The target is a type II toxin-antitoxin system YafQ family toxin from Levilactobacillus.

Target sequence: MTKIKIRQTRTFKRELKTLGKQHYPVSLIADCIQAIVTKDNAKKARIHDHALQGQWQGFREFHPARLQKHHGHYDGWIVIYQIDQSILTLTLVTTGSHDVLRIKKKSSF

Starting nanobody, numbered sequentially along the chain: DVQLQESGGGLVQAGGSLRLSCAASGSLSDRLTVGWWRQAPGKEREFVARIFLTEYTDLADSVKGRFTISIDSAENTLALQMNRLKPEDTAVYYCFAAVSDEYWGQGTQVTVSS

Modelled complex:
Amino acid sequence: MTKIKIRQTRTFKRELKTLGKQHYPVSLIADCIQAIVTKDNAKKARIHDHALQGQWQGFREFHPARLQKHHGHYDGWIVIYQIDQSILTLTLVTTGSHDVLRIKKKSSF
Amino acid sequence: DVQLQESGGGLVQAGGSLRLSCAASGSLSDRLTVGWWRQAPGKEREFVARIFLTEYTDLADSVKGRFTISIDSAENTLALQMNRLKPEDTAVYYCFAAVSDEYWGQGTQVTVSS
């Protein structure tokens, strides 16, 4: 039986609070993480859960708003996360627009 | 693993209030999501309210403004305060907690008479 622990970086906590104040549907992240940890392939495909490349190699991203029937103007909203199988931990790393990939550096985490 | 036990259900007249409680054997603050679902006769189980990462509350549109969800960390309980109840709120209410596995209580009946 695989038990996986969910953690979040301090940066993620701050960013998520900001998005929540901007009325982003932040609770959708819960459903996305559930799909990822239970290996629900249909939902994982729907949120475009995939591995990142380049400077973000070793990290993954998904689009929470794609769980809604009408994902609207939140479609550019992403979550970047990492799974470390050696400690069975999923870490929520950073979130925001795709500019996160360009502006932030992997080493900051 | 978490064991969940609901209490506080019962019969109440429309316009009344009830407070549901869910006692947990493990820390609710360690769970990704804790919350309440309900199931009326002949219907599928439906979302009512949840707390994500101990801070972010989400409520179904049908209960916004009437229901409040909270965690009492000292008592390790999850509560659902239900105000201005309507006959449409009649259902079995289930507590749940999730990380990788989902844990559900046995349910508590809420009946709202007109």
């Amino acid at each position: 039986m695989t038990k996986i622990k969910i953690r979040q970086t301090r940066t993620f906590k701050r960013e998520l609070k900001t998005l929540g104040k901007q009325h982003y549907p932040v609770s959708l992240i819960a459903d996305c993480i559930q799909a990822i940890v239970t290996k629900d392939n249909a939902k994982k495909a729907r949120i475009h859960d995939h591995a990142l490349q380049g400077q973000w190699q070793g990290f993954r991203e998904f689009h929470p708003a794609r769980l809604q029937k009408h994902h609207g103007h939140y479609d550019g909203w992403i979550v970047i996360y990492q799974i470390d199988q050696s400690i069975l931990t999923l870490t929520l790393v950073t979130t925001g627009s795709h500019d996160v990939l360009r502006i932030k550096k992997k080493s900051s985490f | 693993d978490v064991q969940l036990q609901e209490s506080g259900g019962g019969l109440v007249q429309a316009g009344g209030s009830l407070r549901l409680s869910c006692a947990a054997s493990g820390s609710l603050s360690d769970r990704l999501t804790v919350g309440w679902w309900r199931q009326a006769p002949g219907k599928e189980r439906e979302f009512v309210a949840r707390i994500f990462l101990t801070e972010y509350t989400d409520l179904a549109d049908s209960v916004k403004g009437r229901f409040t969800i909270s965690i009492d960390s000292a008592e390790n309980t999850l509560a659902l305060q239900m105000n201005r109840l309507k006959p449409e709120d009649t259902a079995v209410y289930y507590c749940f907690a999730a990380v990788s596995d989902e844990y559900w209580g046995q349910g508590t009946q809420v009946t709202v008479s007109s």

Every structure here is predicted, and every binding outcome is inferred from those structures rather than measured.

The first trial swaps binder aspartate 58 to glycine in CDR2, where the aspartate touches and hydrogen-bonds to target Ser27. The variant's predicted affinity is lower than that of the starting design, which remains the template, the best design so far. No reliable binding arrangement emerges; losing the side chain that holds Ser27 is a plausible cause.

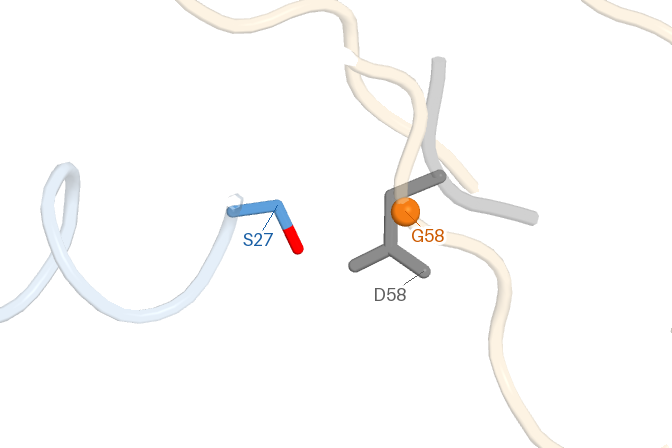
Aspartate 58 to glycine beside target Ser27, with the old side chain in gray, the new residue in orange and target residues in blue. These views use one predicted model apiece and draw its polar contacts as dashes; only those that persist from model to model count as bonds in the text.

Next comes arginine 31 to glutamate in CDR1. The arginine has no stable partner on the target. As far as predicted binding goes, the swap is beneficial, and it enters the template. Glu31 forms a salt bridge with target Lys3, and binder Val99 now rests against that lysine. Reversing the charge probably turns an idle position into an attractive one.

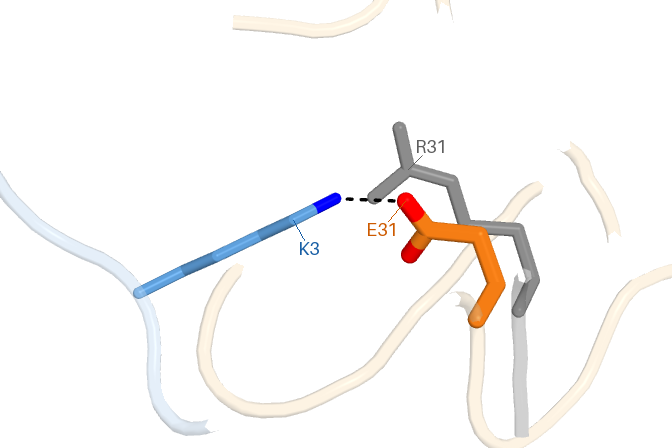
Arginine 31 to glutamate, with target Lys3.

The third trial combines two CDR2 swaps, arginine 50 to histidine and phenylalanine 52 to tyrosine. Arg50 makes a salt bridge with target Asp31 and a hydrogen bond to the Ser27 backbone, while Phe52 lies against target Ile29 and Ala30. According to the model, the pair likely diminishes binding greatly. His50 finds no lasting contact, and Tyr52 sits on target Ser27 and Ala30. A shorter, mostly uncharged histidine probably cannot replace the salt bridge, though tyrosine may share the blame.

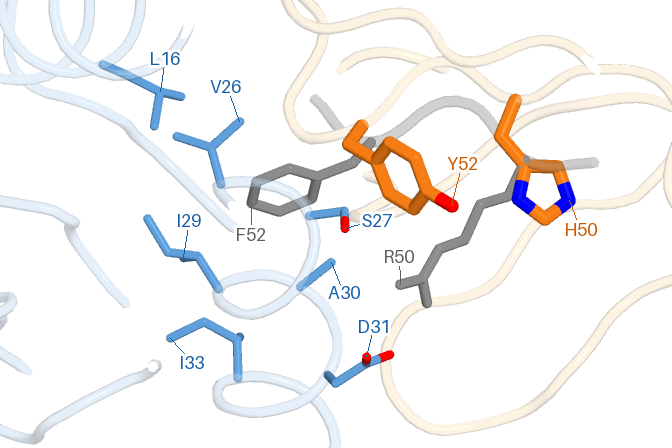
Arginine 50 to histidine and phenylalanine 52 to tyrosine, with target residues including Ser27, Ile29, Ala30 and Asp31.

Now consider leucine 32 to glutamate in CDR1, with tyrosine 56 to isoleucine in CDR2. Leu32 nestles against target Ile6 and Ile33; Tyr56 touches target Leu16 and Val26 and hydrogen-bonds to the Lys17 backbone. With both introduced, computed affinity falls sharply. The binder cannot be placed with confidence. Putting a charge among hydrophobic side chains could be costly, as could losing the tyrosine's ring and hydroxyl.

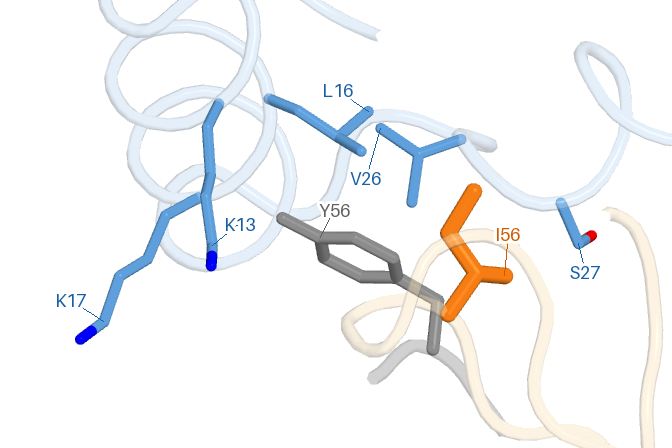
Tyrosine 56 to isoleucine, with target Leu16, Lys17, Val26 and their neighbors.

The fifth trial swaps leucine 32 to tyrosine and arginine 50 to tyrosine, replacing the partners of the target's two isoleucines and of its Asp31 and Ser27. If these swaps are introduced, binding is expected to weaken greatly. Again the bound arrangement is uncertain. Tyrosine may be too bulky at position 32, and it lacks the positive charge at 50, but the effects cannot be separated.

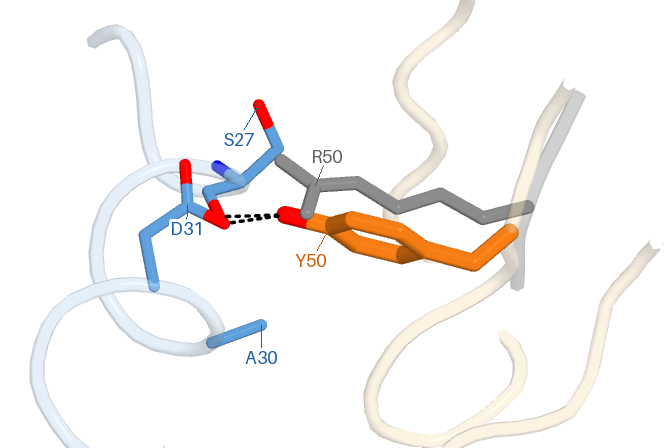
Arginine 50 to tyrosine, with target Ser27, Ala30 and Asp31.

Tyrosine 56 to phenylalanine removes only the hydroxyl from the binder residue that meets target Leu16, Val26 and the Lys17 backbone. Relative to the template, this is predicted to be detrimental. Phe56 touches all three residues, but the hydrogen bond is gone, and binder Leu53 loses contact with target Gln8. The hydroxyl therefore seems to contribute something the ring alone cannot.

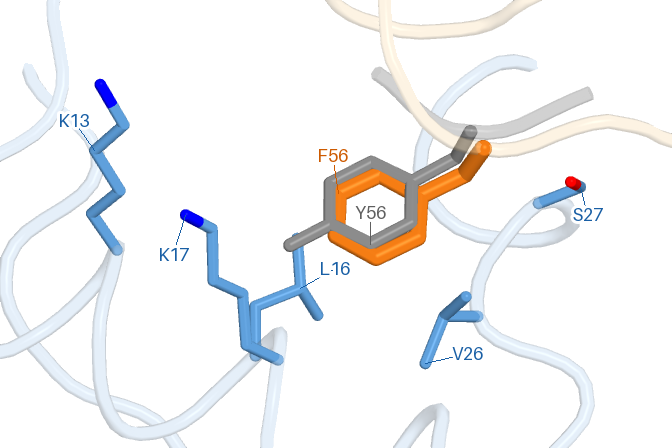
Tyrosine 56 to phenylalanine, with target residues including Leu16, Lys17 and Val26.

The seventh trial pairs arginine 50 to lysine with glutamate 55 to arginine, both in CDR2. Arg50 holds target Asp31 and the Ser27 backbone, whereas Glu55 only grazes target Lys17. This variant's modelled affinity is far lower than the template's. Lys50 keeps the salt bridge but not the hydrogen bond, and Arg55 presses a positive charge against target Lys17. Repulsion and the missing bond may both contribute.

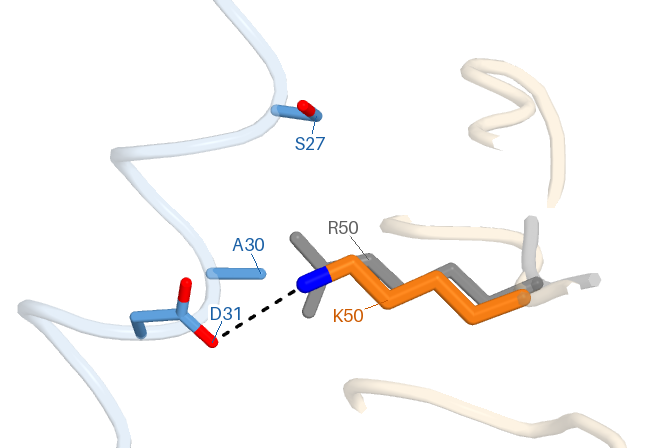
Arginine 50 to lysine, with target Ser27, Ala30 and Asp31.

Leucine 32 to valine shortens the binder side chain that reaches target Ile6 and Ile33. For predicted binding, this swap is strongly detrimental. There is no dependable complex to inspect. Since valine is also hydrophobic, the likely lesson is that this position needs enough size and reach as well as the appropriate chemistry.

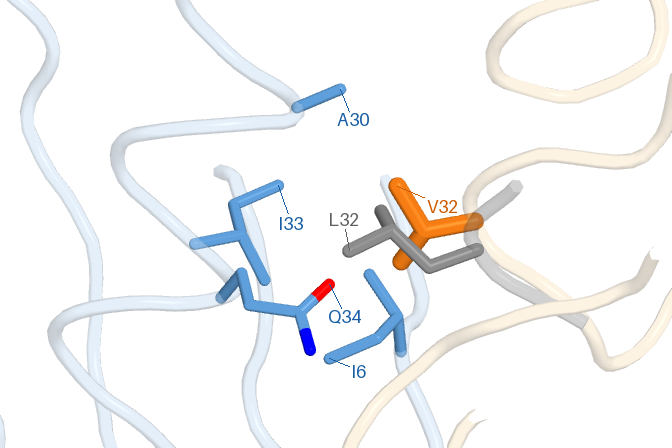
Leucine 32 to valine, with target Ile6, Ala30, Ile33 and Gln34.

The ninth trial swaps glutamate 55 to tyrosine, where the binder just brushes target Lys17. The model suggests that this diminishes binding. Tyr55 touches and hydrogen-bonds to target Lys13, but other contacts shift: binder Leu32 trades target Ile6 for Ala30, and target Ser27 gains binder Phe52 while losing its hydrogen bond from Arg50 and its packing with Asp58. The new contacts may not repay the disturbance to existing ones.

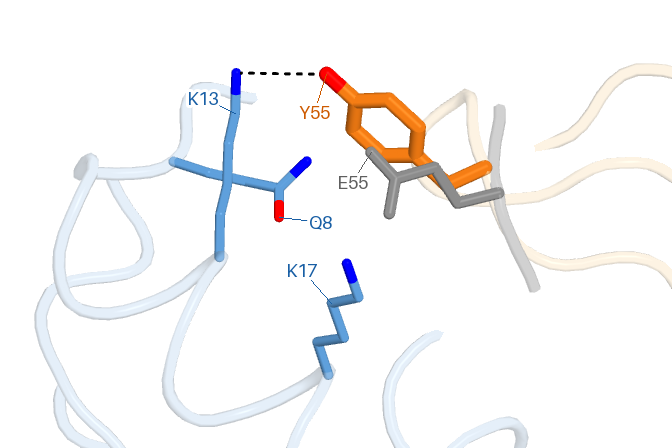
Glutamate 55 to tyrosine, with target Gln8, Lys13 and Lys17.

Glutamate 31 to histidine replaces the binder's salt-bridge partner for target Lys3. With histidine in place, predicted affinity falls. His31 makes no persistent contact, and binder Val99 also lets go of the lysine. Neither arginine nor histidine engages the target from here, which points to negative charge as the useful property.

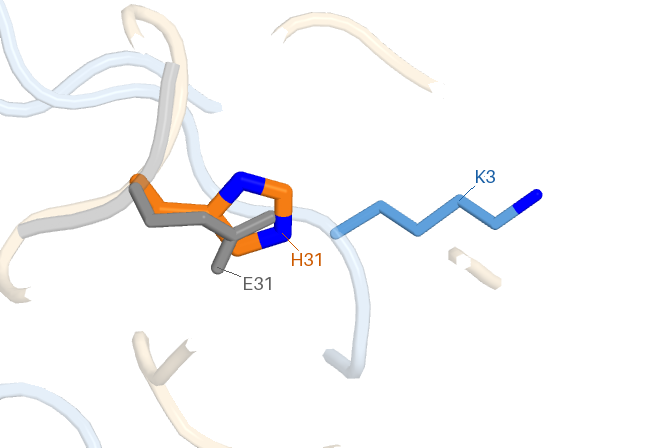
Glutamate 31 to histidine, with target Lys3.

In CDR3, the eleventh trial swaps valine 99 to leucine and serine 100 to glutamine. Val99 touches target Lys3 and Ile4 and hydrogen-bonds through its backbone to Gln34; Ser100 rests on target Val37. If both are introduced, binding is expected to improve, and the pair joins the template.

Leu99 loses that hydrogen bond but extends its packing to target Ile6. Gln100 keeps Val37, touches target Ile4 and hydrogen-bonds to its backbone. Several other contacts rearrange, including binder Leu32 moving from target Ile6 to Gln34. The longer side chains probably cover the target's N-terminal segment better, although neither swap can be credited alone.

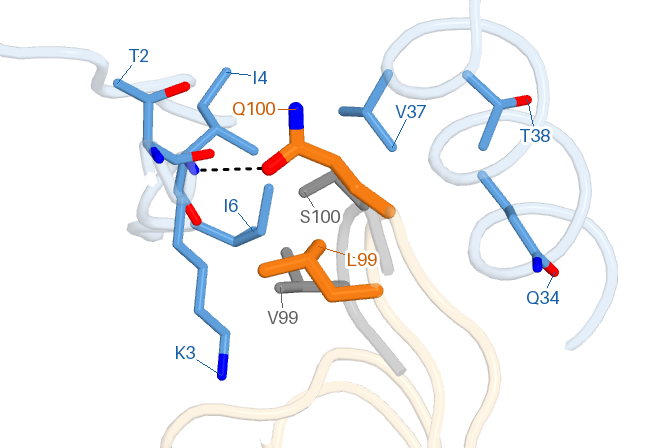
Valine 99 to leucine and serine 100 to glutamine, with target residues including Lys3, Ile4, Ile6, Gln34 and Val37.

Next are arginine 50 to glycine and tyrosine 56 to methionine. In this template, Arg50 still holds target Asp31 and Ser27, while Tyr56 touches target Leu16 and hydrogen-bonds to Gln8. Against the template, the pair is predicted to be highly detrimental. Gly50 no longer engages the target, and Met56 lies on target Leu16 and Val26 without a hydrogen bond. Hydrophobic contact apparently cannot make up for the lost polar interactions.

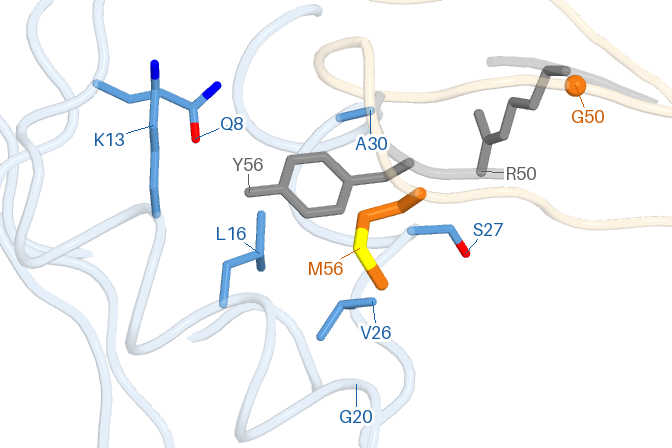
Arginine 50 to glycine and tyrosine 56 to methionine, with target residues including Gln8, Leu16, Val26 and Ser27.

The thirteenth trial swaps phenylalanine 52 to isoleucine and threonine 54 to serine in CDR2. Phe52 now covers target Val26, Ser27 and Ala30, and Thr54 has no regular partner. Predicted affinity is about the same, so the template stays. Ile52 retains Ser27 and Ala30, and Ser54 remains unengaged. Hydrogen bonds from binder Arg50 to target Ser27 and binder Tyr56 to target Gln8 disappear. An aromatic ring at 52 seems dispensable.

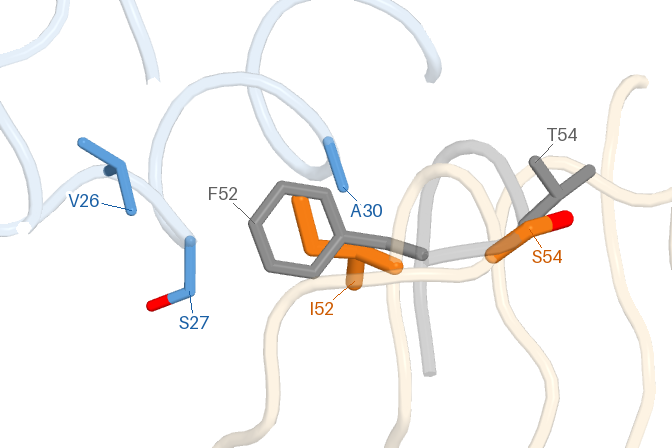
Phenylalanine 52 to isoleucine and threonine 54 to serine, with target Val26, Ser27 and Ala30.

Another CDR2 pair is phenylalanine 52 to leucine and leucine 53 to arginine. Phe52 covers the same patch, and Leu53 leans on target Gln8 and Leu92. In terms of computed binding, the combination is severely detrimental. No trustworthy placement results. Because isoleucine is tolerated at 52, suspicion falls on the long, charged arginine near target Leu92, but this trial does not isolate it.

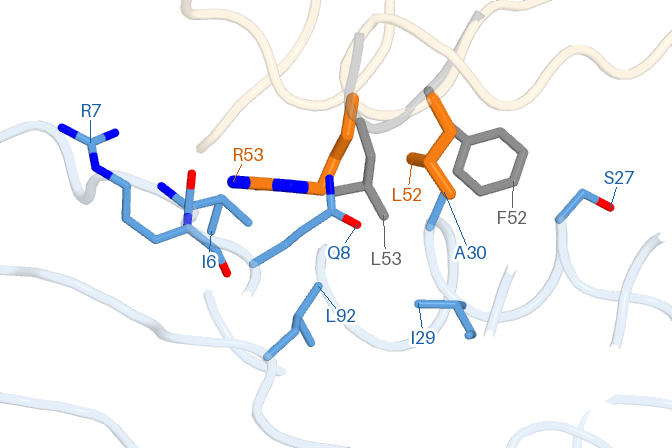
Phenylalanine 52 to leucine and leucine 53 to arginine, laid onto the template's pose, with target residues including Gln8, Ser27, Ala30 and Leu92.

The fifteenth trial combines phenylalanine 52 to valine with glutamate 102 to asparagine. Phe52 contacts target Val26, Ser27 and Ala30, and Glu102, in CDR3, hydrogen-bonds to target Gln34. From what the model says, the pair likely enhances binding, and both swaps enter the template.

Val52 keeps Ser27 and Ala30, and Asn102 keeps the bond to Gln34. Binder Tyr56 leaves target Gln8 to regain Val26 and the Lys17 backbone, while binder Leu99 gains a backbone hydrogen bond to Gln34. Binder Arg50 loses its Ser27 bond, and Leu53 its Gln8 contact. A smaller residue at 52 or a neutral one at 102 may let the loops settle better; the contacts do not say which.

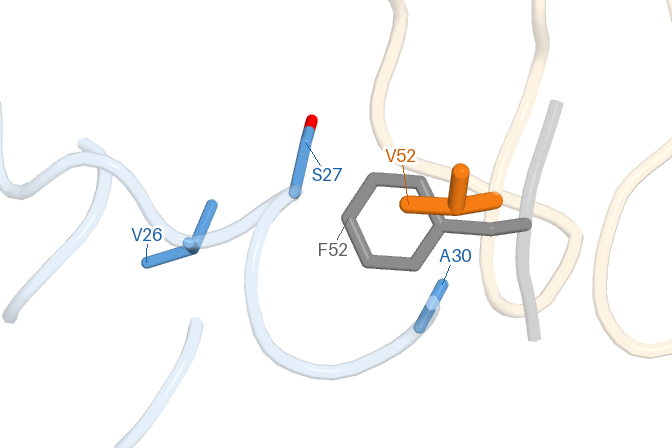
Phenylalanine 52 to valine, with target Val26, Ser27 and Ala30.

Leucine 32 to isoleucine changes the branching of a binder side chain that now touches target Ala30, Ile33 and Gln34. With it introduced, predicted affinity holds roughly steady, and the template keeps leucine. Ile32 exchanges Gln34 for target Ile6, and binder Leu53 picks up target Ile29. Unlike valine, tried on an earlier template, isoleucine preserves leucine's volume, which may explain the tolerance.

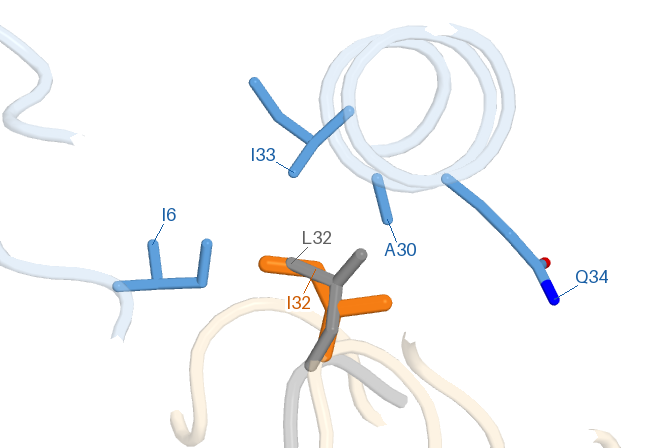
Leucine 32 to isoleucine, with target Ile6, Ala30, Ile33 and Gln34.

The best design overall carries arginine 31 to glutamate, phenylalanine 52 to valine, valine 99 to leucine, serine 100 to glutamine and glutamate 102 to asparagine. It is predicted, with a confidently modelled interface, to bind far better than the starting nanobody.

Its sequence: DVQLQESGGGLVQAGGSLRLSCAASGSLSDELTVGWWRQAPGKEREFVARIVLTEYTDLADSVKGRFTISIDSAENTLALQMNRLKPEDTAVYYCFAALQDNYWGQGTQVTVSS

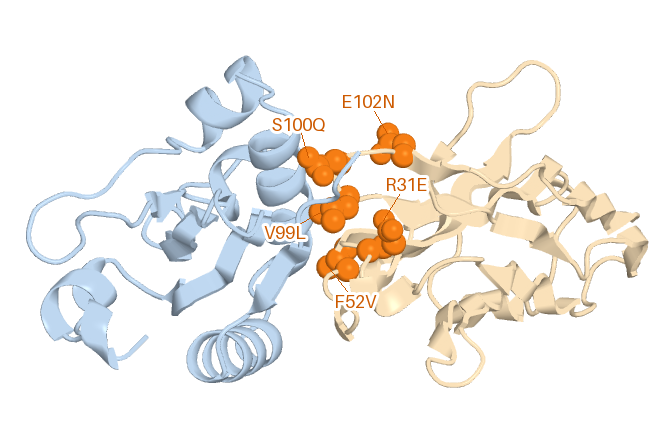
The whole final complex, with the target in pale blue, the binder in pale orange and side chains that differ from the start as orange spheres.

For this target, the predictions favor a binder with two complementary charges: glutamate at 31 facing target Lys3, and arginine at 50 facing target Asp31. They favor a leucine-sized hydrophobic residue at 32 against target Ala30 and Ile33, tyrosine at 56 for both its ring and its hydroxyl, and aspartate rather than glycine at 58 beside target Ser27. In CDR3, Leu99 and Gln100 together cover target Lys3, Ile4, Ile6 and Val37. A compact valine at 52 is favored in combination with Asn102, which hydrogen-bonds to target Gln34.

The predictions discourage shrinking binder position 32, removing the hydroxyl at 56 and putting tyrosine at 55. Replacing Arg50, placing glutamate or tyrosine at 32, and introducing arginine at 53 or 55 all accompany large predicted losses, though those warnings rest on paired swaps.